Engineer: The target is the copper chaperone CopZ from Eubacteriales: MFGKNKDLKEITLEIEGMACPMCEAHMNDAIRKLYPEAKKVKSSHKKGITTFLNSDIPDEEKLSTIVEETGYELKSMTVK
The starting antibody Fv, numbered sequentially along each chain, is: VH: QVQLQQSGPELVRPGVSVKISCKGSGYDFDLSLDHWVKQSHAKSLEWIGVFLNFLDTTNYNQKFKGRATMTVDKSSSTAYMELARLTSEDSAIYYCARLILGSSGEGLQFYWGQGTSVTVSS VL: DIVLTQSPASLAVSLGQRATISCRASESLVRGSLNSLNWFQQKPGQPPKLLISAASTLASGVPARFIGSGSGTDFSLNIHPVEEDDTAMYFCQQTRSRLKTFGGGTKLEIK

Analyst: All structures and binding effects here come from computational prediction, not from experiments.

Engineer: What do heavy E106S and L108I, both in CDR-H3, do?

Analyst: The mutant scores above the start and becomes the reference. Ile108 lies against target Glu61, as leucine did. Ser106 removes a negative charge near target Asp59, which may ease repulsion, and the loop gains backbone hydrogen bonds to target Asp59 and Lys62. Heavy Leu101 trades target Leu34 for Thr65. Neither mutation can be credited alone.

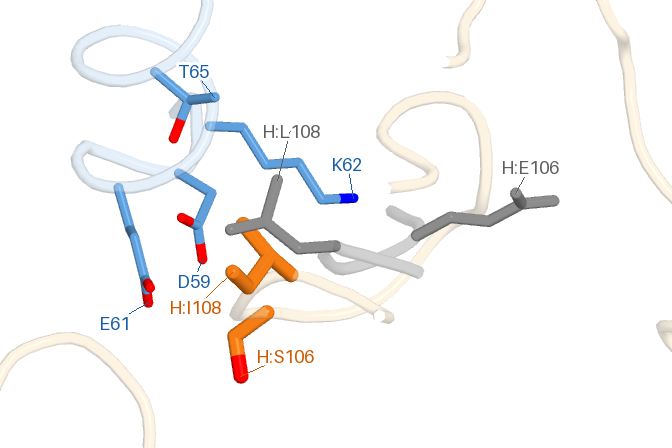
Heavy L108I and E106S near target Asp59, Glu61, Lys62 and Thr65, with old side chains gray, new ones orange and target residues blue. Each close-up shows one of several predicted models, with close polar atoms joined by dashes; some don't hold up in repeat predictions, and the text doesn't count them.

Engineer: And heavy L31A with heavy S103G?

Analyst: Predicted affinity increases, so both carry forward. Ala31 in CDR-H1 only grazes target Lys33, where leucine rested, and Gly103 loses serine's backbone hydrogen bond to target Lys62. However, heavy Phe54 and Leu101 now both reach target Leu34. Smaller residues may let these hydrophobic neighbors settle against the helix.

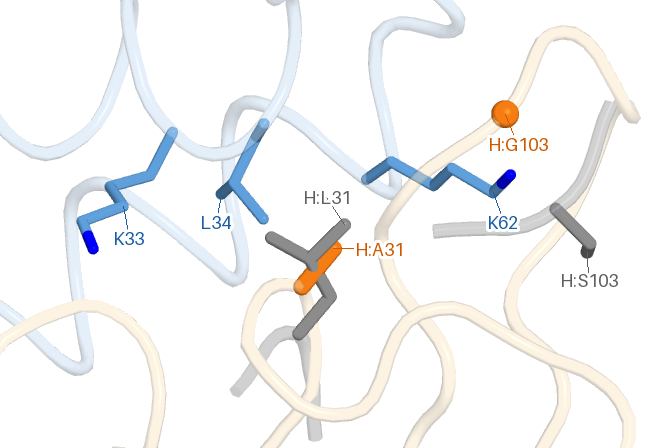
Heavy L31A and S103G near target Lys33, Leu34 and Lys62.

Engineer: What about light R96A and R98H in CDR-L3?

Analyst: The mutant ranks about level, and the reference stays. Ala96 gives up arginine's salt bridge to target Glu73, while His98 meets target Gly71, which arginine only brushed. Either the bridge matters little or the new contact offsets it.

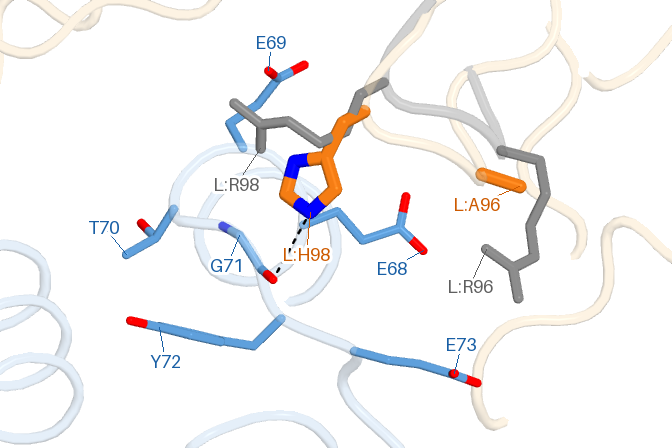
Light R98H and R96A beside target Glu68 through Glu73.

Engineer: How does heavy F54H with light R31Y fare?

Analyst: It is predicted to bind more weakly. His54 in CDR-H2 hydrogen-bonds to target Thr70 but loses phenylalanine's contact with target Leu34. Tyr31 in CDR-L1 replaces a salt bridge to target Glu68 with hydrogen bonds to the target backbone. The added polar bonds may not repay the lost hydrophobic cover and charge pairing.

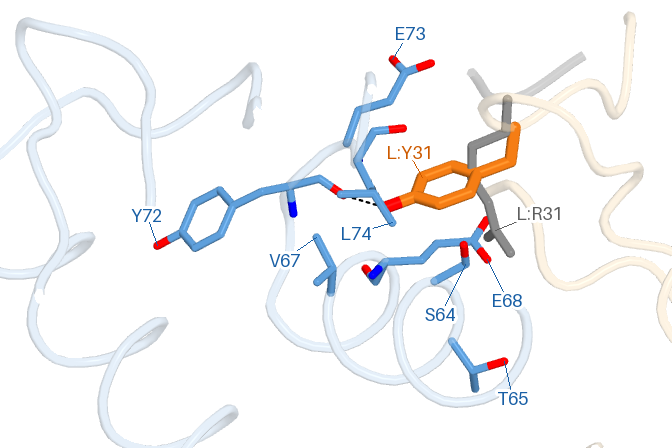
Light R31Y near target Ser64, Glu68, Tyr72, Glu73 and Leu74.

Engineer: Suppose we combine heavy I108V and light S53Y.

Analyst: That scores far below the reference. The shorter Val108 keeps target Lys62 but loses Glu61. At light framework position 53, tyrosine leans against that glutamate without serine's hydrogen bond. Heavy Phe54 also loses target Leu34 and Ile66, so the changes around Glu61 may shift the wider interface.

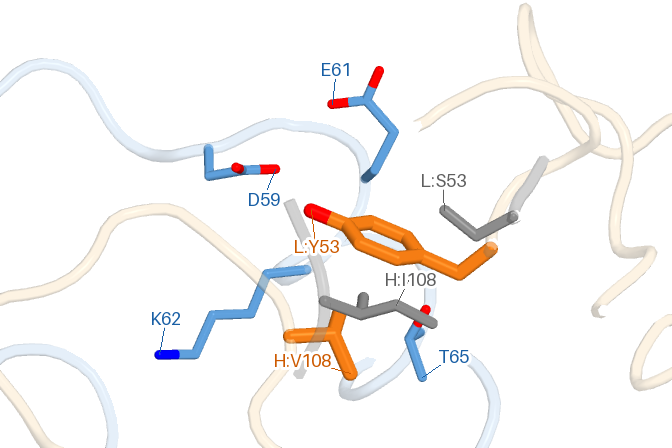
Heavy I108V and light S53Y near target Asp59, Glu61, Lys62 and Thr65.

Engineer: What happens with light R31Q and T57N?

Analyst: Predicted affinity is essentially unchanged, and neither is kept. Gln31 still lies along target Glu68 and Glu73, without the salt bridge. Asn57 in CDR-L2 hydrogen-bonds to target Glu61, which threonine hardly reached. The loss and gain may cancel.

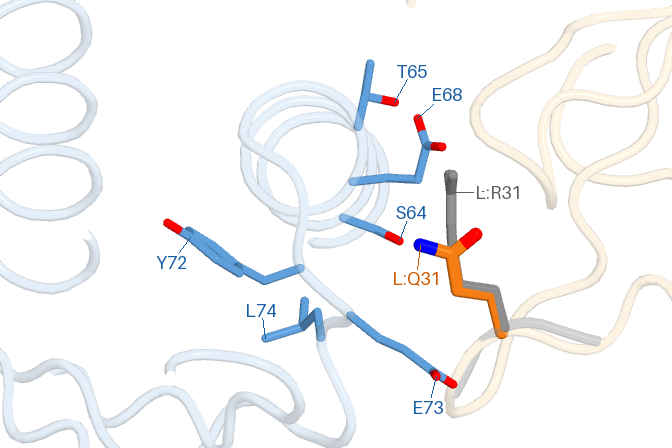
Light R31Q near target Ser64, Glu68 and Glu73.

Engineer: And heavy I108Q alongside light T57R?

Analyst: This mutant ties roughly with the reference, which stays. Arg57 forms salt bridges with target Asp59 and Glu61, a natural match for that acidic patch. Gln108 hydrogen-bonds to Glu61 but drops isoleucine's contact with target Lys62, and heavy Gly105 loses its backbone bond to that lysine.

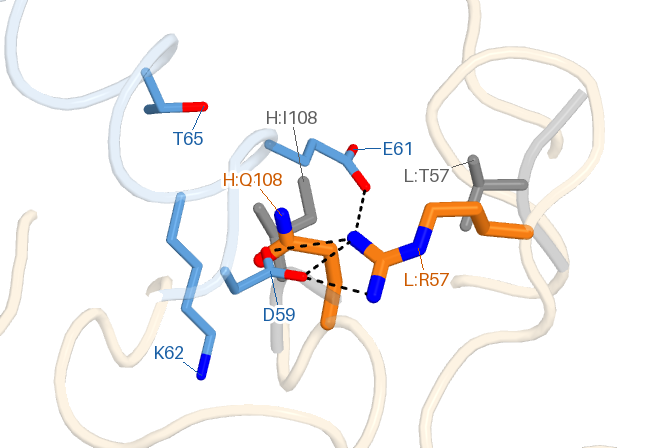
Heavy I108Q and light T57R near target Asp59, Glu61, Lys62 and Thr65.

Engineer: What if light T57R is paired with heavy I100P?

Analyst: The pair is predicted to improve binding and becomes the reference. Arg57 again bridges target Asp59 and Glu61, now with heavy Ile108 retained. Pro100, like isoleucine, scarcely meets target Lys62, but it may favor a useful CDR-H3 shape. Heavy Gly103 gains a backbone-to-backbone hydrogen bond with target Leu34, and heavy Ser104 bonds to target Asp56. Each mutation's share is unresolved.

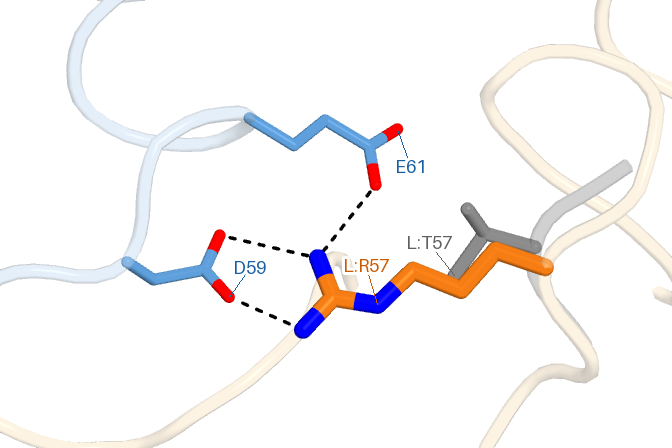
Light T57R beside target Asp59 and Glu61.

Engineer: How about heavy A31L with light L34Y?

Analyst: Predicted affinity decreases sharply. The restored heavy Leu31 rests on target Lys33 again. Light Tyr34 keeps leucine's contact with target Glu61 and adds a hydrogen bond to target Ser64. However, heavy Gly103 loses its backbone bond and heavy Leu101 leaves target Thr65, suggesting that the added bulk displaces CDR-H3.

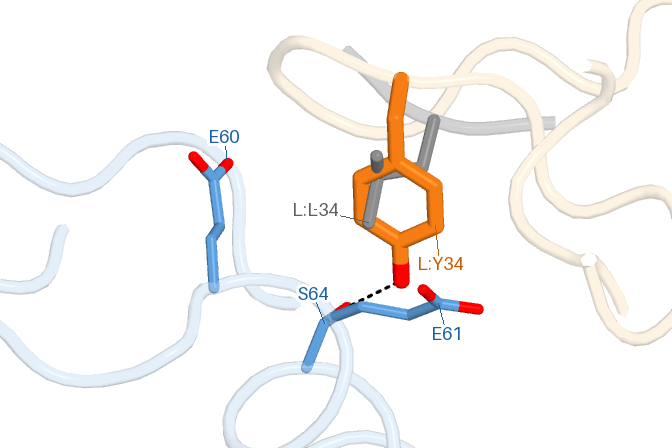
Light L34Y near target Glu60, Glu61 and Ser64.

Engineer: What do heavy L55F and light R57K do?

Analyst: They rank worse. Phe55 in CDR-H2 reaches target His26 but abandons Thr70, which leucine touched on the other helix. Lys57 pairs only with target Glu61, whereas arginine's broader charged group also engaged Asp59. Either loss could contribute.

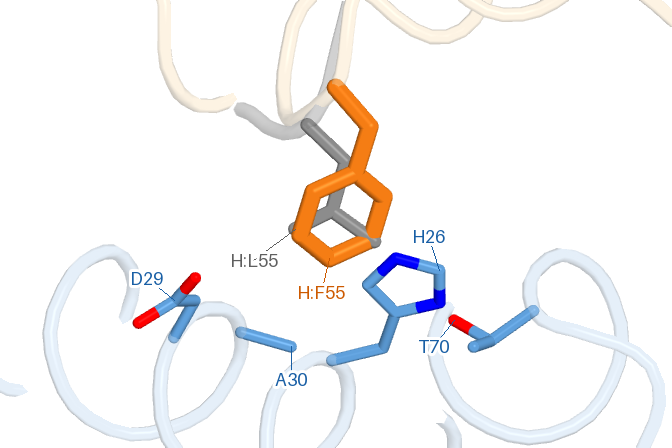
Heavy L55F near target His26, Asp29, Ala30 and Thr70.

Engineer: And heavy G102T with heavy S106R?

Analyst: These are predicted to impair binding. Thr102 adds a backbone hydrogen bond to target Lys62, which glycine only skimmed. Arg106 sits loosely near that lysine instead of near target Asp59, forming no salt bridge. Heavy Leu101 loses target Lys62 and Thr65, perhaps because the loop changes shape.

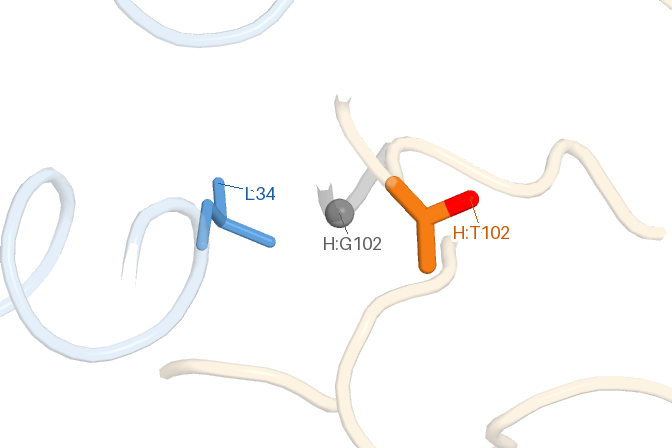
Heavy G102T near target Leu34.

Engineer: What follows from heavy G107D and light A54N?

Analyst: The mutant scores about the same, so the reference holds. Position 107 switches its backbone hydrogen bond from target Asp59 to Lys62, and Asn54 sits against target Glu61 as alanine did. Heavy Leu101 loses target Leu34, and the contacts don't explain why this costs so little.

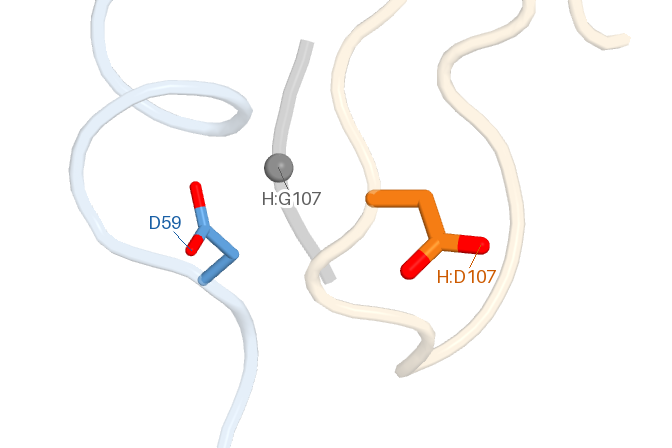
Heavy G107D near target Asp59.

Engineer: How do heavy L33R and G102R compare?

Analyst: They score below the reference. Arg33 in CDR-H1 adds a salt bridge to target Glu69, where leucine simply rested. Arg102 reaches target Leu34, Pro36 and the Lys33 backbone. Yet heavy Leu101 loses target Lys62 and Thr65, as it did with Thr102. Glycine at 102 may help seat that leucine, though neither replacement appears alone.

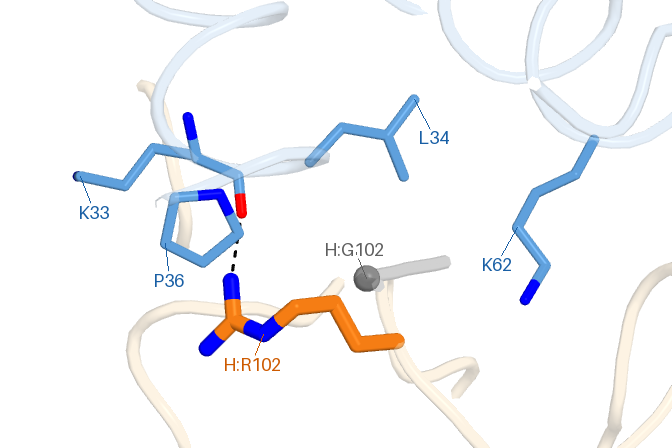
Heavy G102R near target Lys33, Leu34, Pro36 and Lys62.

Engineer: What about heavy L101E with light R96H?

Analyst: The mutant is predicted to bind much more weakly. Leu101 spanned target Leu34, Lys62, Thr65 and Ile66, while glutamate offers only a salt bridge to Lys62. His96 loses the bridge to target Glu73, but that loss was tolerated with alanine. Putting a charge on the hydrophobic patch is therefore the likelier cause.

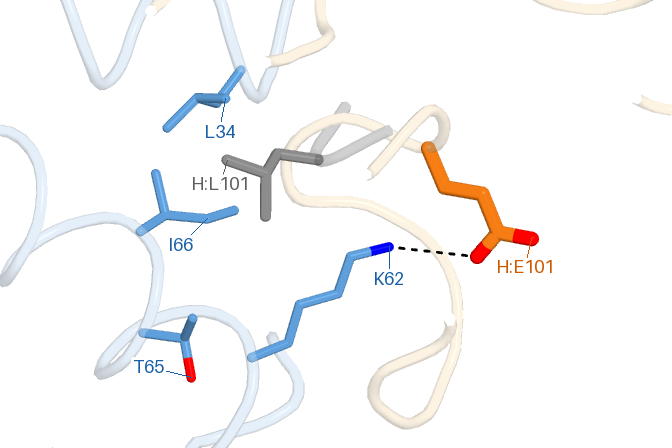
Heavy L101E near target Leu34, Lys62, Thr65 and Ile66.

Engineer: And heavy F54L with heavy L101F?

Analyst: That ranks worse. Leu54 keeps target Ala30 and Lys33 but loses Leu34 and Ile66. Phe101 touches those two and makes a backbone hydrogen bond to target Lys62, but misses Thr65. Both positions stay hydrophobic, so shape seems to matter too.

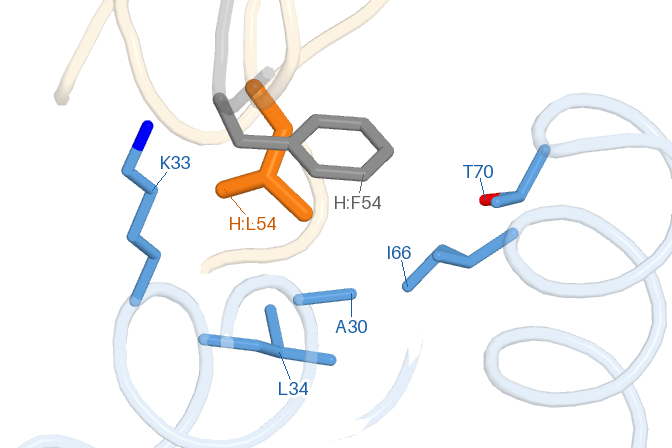
Heavy F54L near target Ala30, Lys33, Leu34, Ile66 and Thr70.

Engineer: Which design is best overall?

Analyst: The one carrying heavy L31A, I100P, S103G, E106S and L108I with light T57R. It ranks far better than the start, and its interface is predicted with confidence.

Its sequence is: VH: QVQLQQSGPELVRPGVSVKISCKGSGYDFDASLDHWVKQSHAKSLEWIGVFLNFLDTTNYNQKFKGRATMTVDKSSSTAYMELARLTSEDSAIYYCARLPLGGSGSGIQFYWGQGTSVTVSS VL: DIVLTQSPASLAVSLGQRATISCRASESLVRGSLNSLNWFQQKPGQPPKLLISAASRLASGVPARFIGSGSGTDFSLNIHPVEEDDTAMYFCQQTRSRLKTFGGGTKLEIK

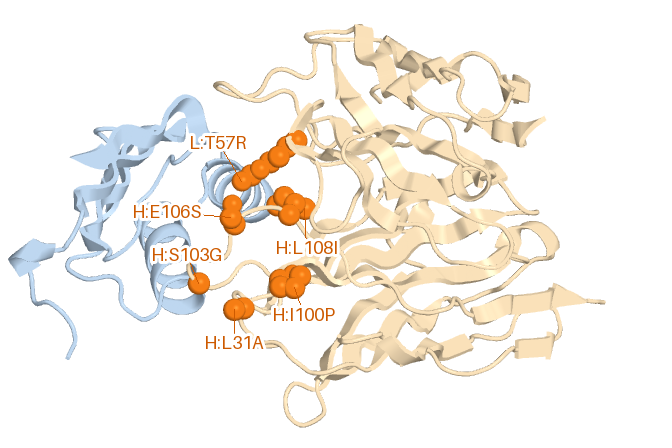
The final complex, with the target pale blue, the binder pale orange and side chains that differ from the start as orange spheres.

Engineer: What does this target want from a binder?

Analyst: The predictions favor hydrophobic cover across two helices, with heavy Phe54 and Leu101 over target Leu34 and Ile66, and heavy Leu55 spanning target Ala30 and Thr70. They favor small residues at heavy 31, 102, 103 and 106, and proline at heavy 100, with the CDR-H3 backbone bonding to target Leu34, Asp59 and Lys62.

At the acidic patch, they favor light Arg57 pairing with target Asp59 and Glu61, supported by light Ser53 and heavy Ile108. The salt bridges from light Arg31 and Arg96 look more negotiable. Since the mutations come in pairs, these preferences are inferences, but the predictions argue against charge at heavy 101, replacing heavy Phe54, and bulky tyrosines at light 34 or 53, even when new polar bonds appear.